Designing a minibinder against an azoreductase

Our target is the FMN-dependent NADH-azoreductase from Amycolatopsis sp.

Target sequence: MMHLLHIDSSIQGNRSVTRKLTARAADVWRTAHPRGTFTYRDLGTNPVPHLDAITGPARLLPAEQHDSAQAASWALSEELVNEIKAADTVLLGLPLYNFGPPSSVKAWVDHLIASGLSV

Starting binder: PKVIDFNLPSPNGKIGPPLTKAAIVVAASLSESTLDLIRRTAYRILSALREAKGVSVRGRVVAVAGPDNDEGVTEEEKKDQDEVVKLAADFLQ

Computed backbone of the complex, before any changes:
Amino acid sequence: MMHLLHIDSSIQGNRSVTRKLTARAADVWRTAHPRGTFTYRDLGTNPVPHLDAITGPARLLPAEQHDSAQAASWALSEELVNEIKAADTVLLGLPLYNFGPPSSVKAWVDHLIASGLSV
Amino acid sequence: PKVIDFNLPSPNGKIGPPLTKAAIVVAASLSESTLDLIRRTAYRILSALREAKGVSVRGRVVAVAGPDNDEGVTEEEKKDQDEVVKLAADFLQ
Repeated sequence: MMHLLHIDSSIQGNRSVTRKLTARAADVWRTAHPRGTFTYRDLGTNPVPHLDAITGPARLLPAEQHDSAQAASWALSEELVNEIKAADTVLLGLPLYNFGPPSSVKAWVDHLIASGLSV
Repeated sequence: PKVIDFNLPSPNGKIGPPLTKAAIVVAASLSESTLDLIRRTAYRILSALREAKGVSVRGRVVAVAGPDNDEGVTEEEKKDQDEVVKLAADFLQ
């Protein structure tokens, strides 16, 4: 059974080009995989909180030493990683802002790689 | 449209063909410096996705890049968008 992870990151609403393009590509995928499942995450309307001086170090501590903010941030990182692990295919909308990706995409990436030292 | 293909190396530097197929489909006419920035940014994103999926990655990842809104989009650019959708969907198969 195929699973699609569909991620949008535009801060635009109905005028967003990448939202329309990813929606159309996802529709084609669902037609081709009628028994498939999918997860949708909208980083534009529901951005991932940035790691900070309190939540960034959480990966260096045992879970029982986490304060409430660290525990919530760690749980979110685990959720995001599990979404990736469950997906056979990933479709990402990437609008072009100021010659770079949206800041919400960077925050999302930071949670995915927070267990690593640098990327 | 422009397609930027990546064959990401296996995790931990092991030799062998990568199992993850990755592409960026770009729905815009861009300068070489902007394309280079997109390429580097996409490499970071795709590398993070590979790390999150673990050692054995058996999937497809497509990023669809384009303008942030439809302001000033021409009819030729709209036709390019149709091709971008086809390329992205085909890659996800």

Every structure and every change in binding here is a computational prediction, unconfirmed by measurement.

We begin with L92I, and the predicted verdict for binding is no change. In the binder's second helix, leucine rests against target L91, while isoleucine meets target W29 and T89 instead. That looks like an even trade, so the starting design remains the incumbent, our best so far.

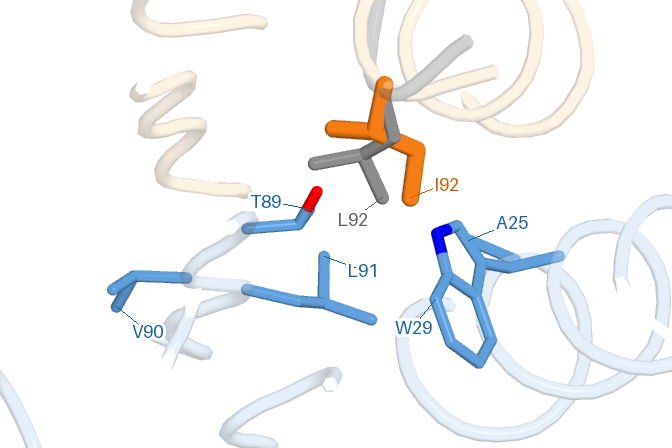
L92I near target W29, T89 and L91, with the old side chain gray, the new one orange and target residues blue. Only one of the repeated predictions is pictured each time, with dashes for its possible hydrogen bonds; the discussion ignores those that don't recur across predictions.

If you make L37P+R44K+E71L, predicted binding goes down sharply. The binder shifts, and its first helix loses the contact from L37 to target F99, along with packing on target L96, P101 and I84. Proline disrupts helices, making it the natural suspect, but this trial cannot separate the substitutions.

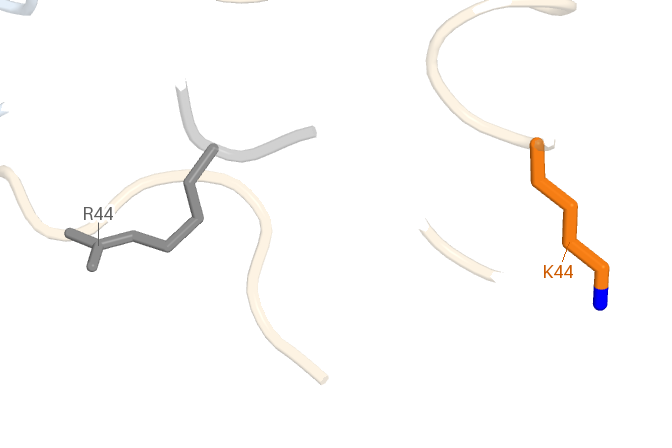
R44K, with the old binder laid onto the new pose.

A52V appears to have no effect on modelled binding. Alanine in the first helix touches target I84, and the larger valine also reaches target K85 and S118. The extra contact brings no evident benefit, so we keep alanine.

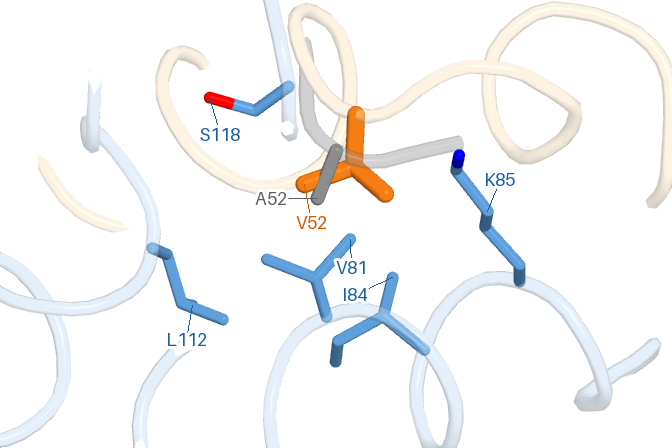
A52V beside target I84, K85 and S118.

The T20K+D80E+L92I variant is predicted to bind more strongly, and it becomes the incumbent. Binder I92 again meets target W29 and T89, but that substitution was neutral alone. Binder positions 20, in the second strand, and 80, in the second helix, have no lasting target contact before or after. The contacts leave this gain unexplained.

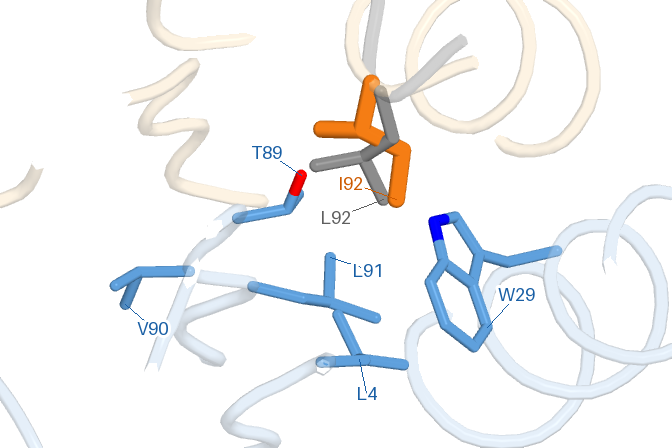
L92I among target L4, W29, T89, V90 and L91.

Now the Q93N variant: no gain, no loss in predicted binding. Shortening the binder's terminal amide side chain moves its contact from target A32 to neighbouring H33, and the incumbent stands.

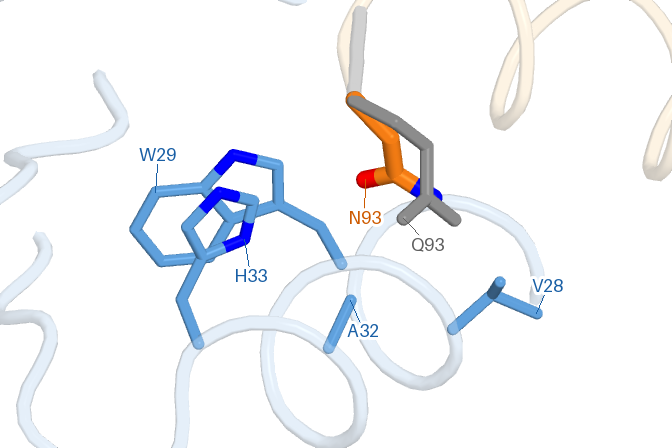
Q93N near target A32 and H33.

If V61L+D68E+V85I is introduced, the computed verdict is severe impairment. Binder positions 61 and 85 keep their partners, while loop residue 68 moves its hydrogen bond from target Y97 to Q12. Binder I45 also loses target L94 and V105. All three side chains grow, so crowding is plausible, though we cannot blame any one of them.

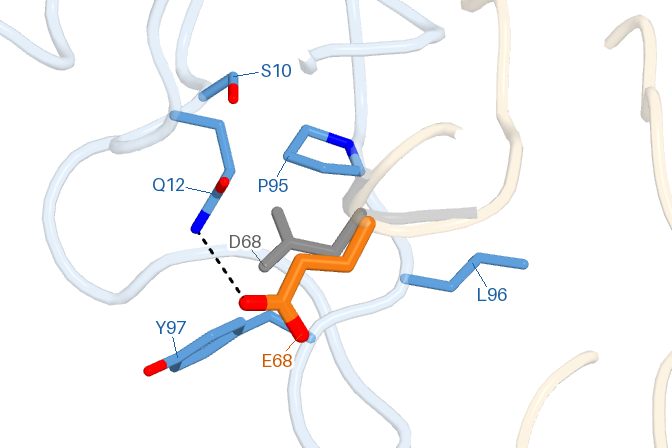
D68E near target S10, Q12 and Y97.

Make L49M in the first helix, and predicted binding goes down. Leucine lies against target W108, whereas methionine turns to target I84 and V90. Further along, the helix loses contacts with target L94, L96 and P101, suggesting that in this pose the longer chain changes how the helix sits.

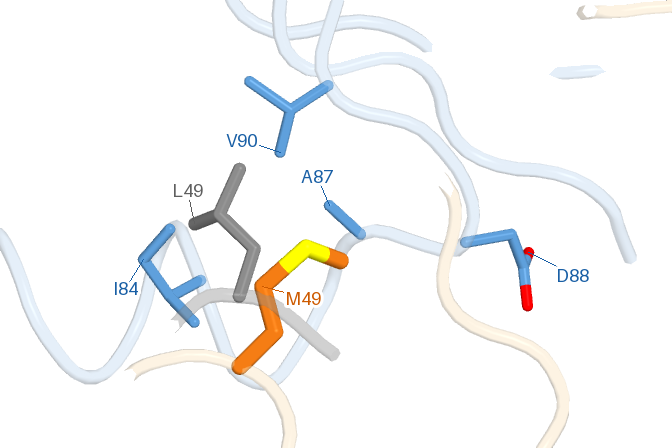
L49M near target I84 and V90, with the old binder laid onto the new pose.

V61F+A65H+D68K appears to leave computed binding unchanged, although the binder moves. Its third strand loses the backbone hydrogen bonds from R60 to target D88 and V90, and the substituted residues give up target V90, L96 and Y97. Binder K20 now bonds to the backbone of target I84 and A87, which may compensate. We keep the incumbent.

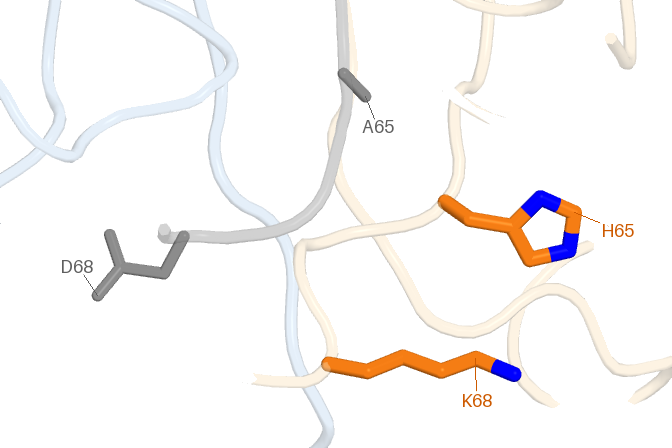
D68K and A65H, with the old binder laid onto the new pose.

The A23I variant is expected to bind more strongly, and we carry it forward. Alanine in the second strand had no stable target contact. Isoleucine packs against target L91, and its backbone pairs with target V90 and L92. The pose changes, too: binder K21 takes over the backbone bonds that binder R60 made to target D88 and V90. So the second strand replaces the third at the interface, perhaps because a branched, hydrophobic side chain both favors strand geometry and covers the target's leucine.

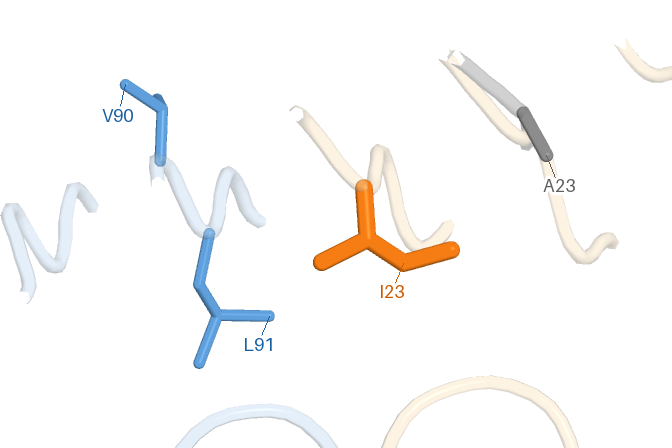
A23I beside target V90 and L91, with the old binder laid onto the new pose.

Here is L49M again, on the new incumbent: no predicted gain or loss, so leucine stays. This time both side chains reach target I84, V90 and W108. Notice that the cost of a substitution seems to depend on the pose around it.

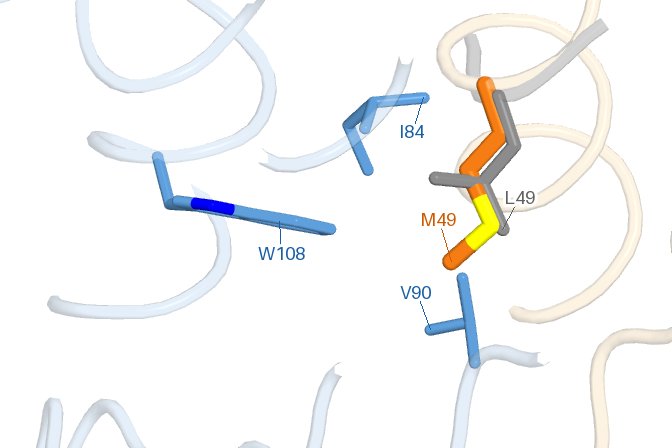
L49M among target I84, V90 and W108.

If K20L is introduced, the predicted verdict is impairment. The binder's lysine lies against target A87 and D88, but leucine finds no lasting partner. The pose shifts, and binder K21 and I23 lose backbone bonds to the target. A positive side chain probably suits that acidic neighbour better than a hydrophobic one.

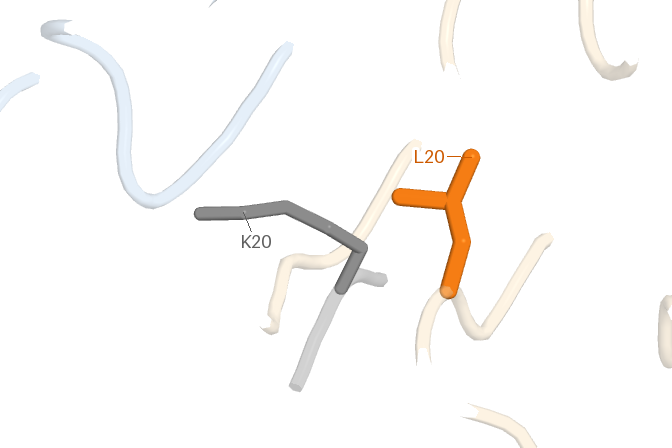
K20L, with the old binder laid onto the new pose.

If you make L37S, modelled binding stays put, and so does the incumbent. Leucine in the first helix leans on target L96, which the small, polar serine only grazes. Binder A28 picks up that same target residue, possibly covering the loss.

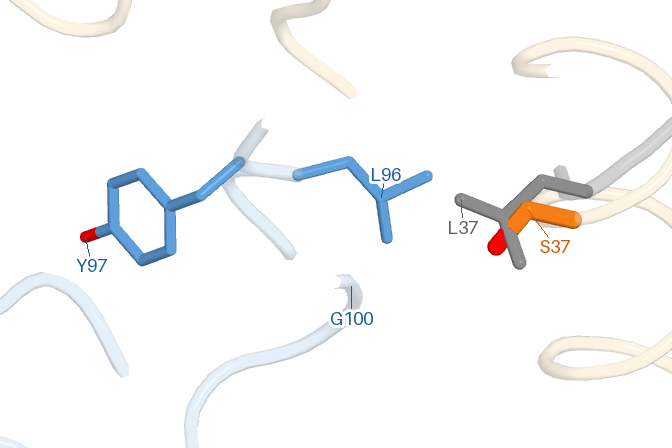
L37S near target L96, Y97 and G100.

A22L+T41I+E75D appears to impair predicted binding. Binder L22 gains packing on target V90, I41 keeps threonine's contact with target P101, and position 75 stays off the interface. Binder A52 loses target I84, but these modest changes do not identify a cause.

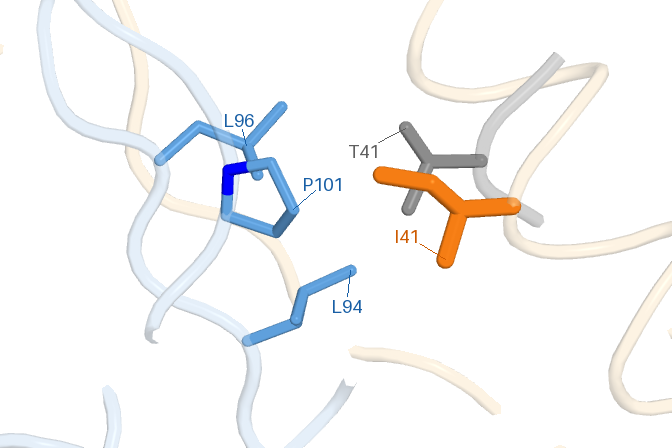
T41I near target L94, L96 and P101.

The A27P+E71G+A89K variant is predicted to bind about as strongly, and is not adopted. Proline keeps the second strand's backbone bond to target L96 and adds packing on target V17 and T18. Binder position 71 still only brushes target R15, and 89 still meets target V28. Meanwhile the second helix loses contacts with target L21 and T89, so gains and losses may cancel.

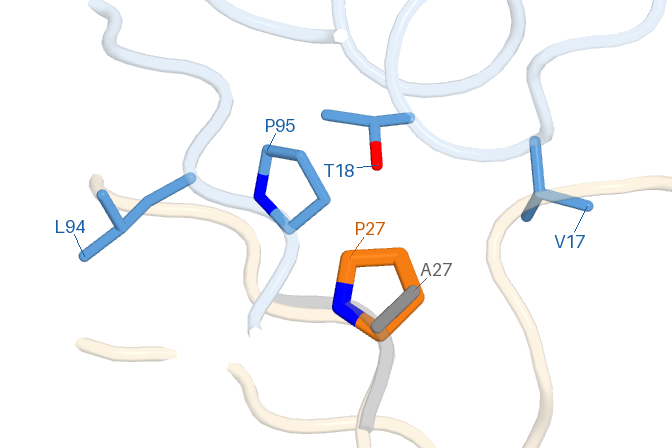
A27P near target V17, T18, L94 and P95.

Next, the K20T+I23A+L49M variant: one to drop, with far weaker predicted binding. Binder positions 20 and 23 return to their starting residues and let go of the target, M49 misses target W108, and the third strand resumes pairing through binder R60. Since L49M alone was tolerated on this incumbent, the reversions are the likelier cause.

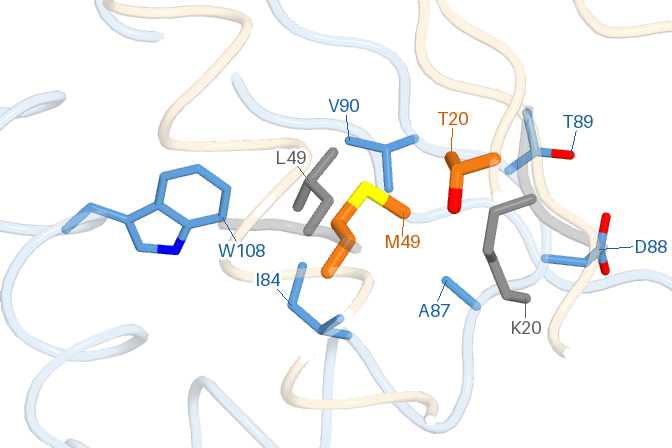
L49M and K20T with target I84, A87, D88, V90 and W108.

If R40S is introduced, the computed verdict is no change. Neither arginine nor serine at this first-helix position holds on to the target, which fits that indifference. The incumbent stands.

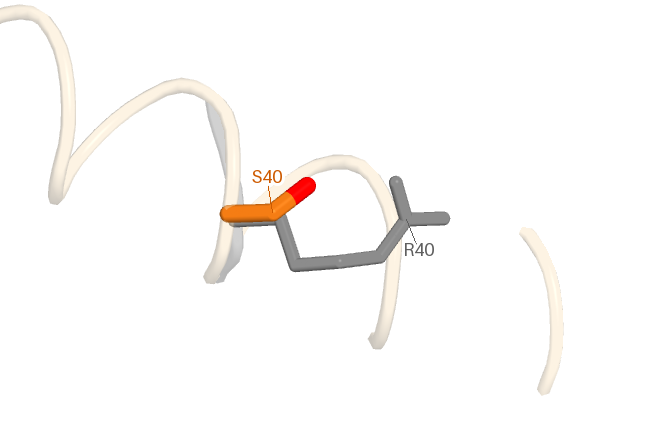
R40S in close-up.

Make A22V, and predicted binding again stays put. Valine in the second strand packs against target V90, which alanine hardly reached, but binder L49 loses that same contact. One seems simply to replace the other, and we keep alanine.

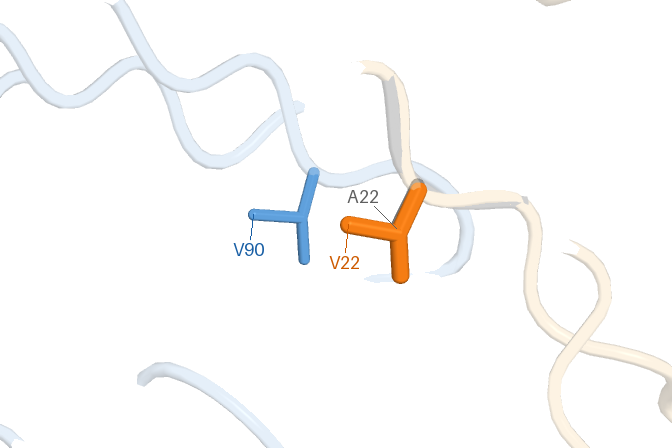
A22V beside target V90.

K20I appears to impair modelled binding severely. Isoleucine gives up lysine's contacts with target A87 and D88, the binder's second strand loses backbone bonds, and its third strand pairs in its place. Isoleucine generally favors strands, so strand preference alone is apparently not enough at this position.

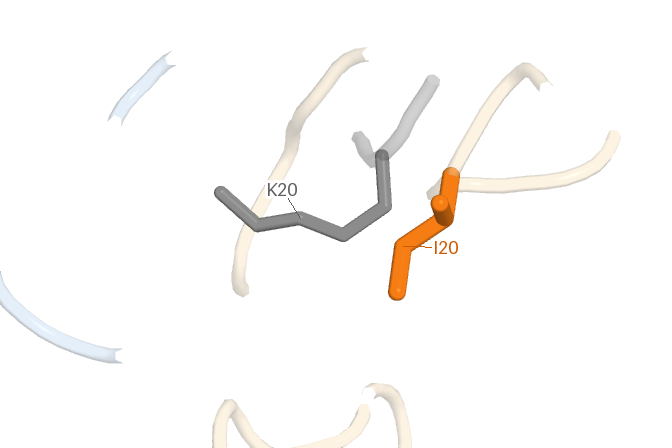
K20I, with the old binder laid onto the new pose.

The best design overall is therefore T20K+A23I+D80E+L92I, which is predicted to bind far better than the start, with a confidently modelled interface.

Final binder: PKVIDFNLPSPNGKIGPPLKKAIIVVAASLSESTLDLIRRTAYRILSALREAKGVSVRGRVVAVAGPDNDEGVTEEEKKEQDEVVKLAADFIQ

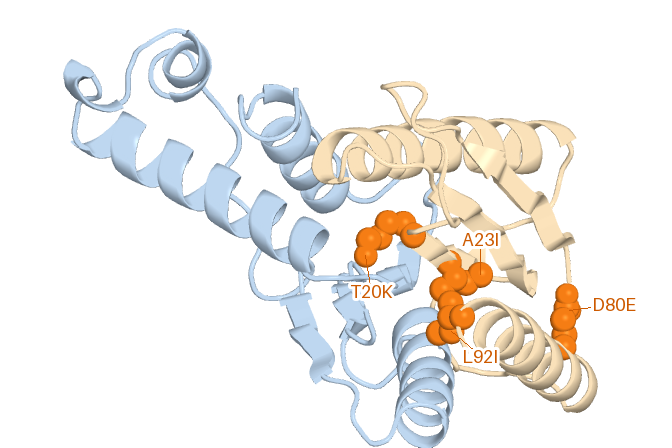
The final complex, with the target pale blue, the binder pale orange and the side chains that differ from the start as orange spheres.

So what does this target want? The predictions favor a binder strand running along target D88 to L96, paired through the backbones of binder K21, I23, V25 and A27. They favor hydrophobic isoleucine at binder position 23, against target L91, and lysine at 20, beside acidic target D88.

Around that strand, the first helix supplies hydrophobic I45 against target L92, L94 and V105, and L49 against target I84, V90 and W108. The second helix sets V85 on target L21 and I92 on target W29, although leucine at binder position 92 did as well when compared directly. Acidic side chains handle the polar surface: binder D68 hydrogen-bonds to target S10, S16 and T18, binder D70 forms salt bridges with target R15 and K20, and binder D82 with target R24. Most of these supporting positions were never varied alone, so their preferences are inferred from the model.

The predictions argue against leucine or isoleucine at binder position 20 and, less certainly, against proline in the first helix or enlarging several interface residues together. They show no reward for extra bulk at binder positions 22 or 52. Above all, they favor keeping the second strand paired with the target.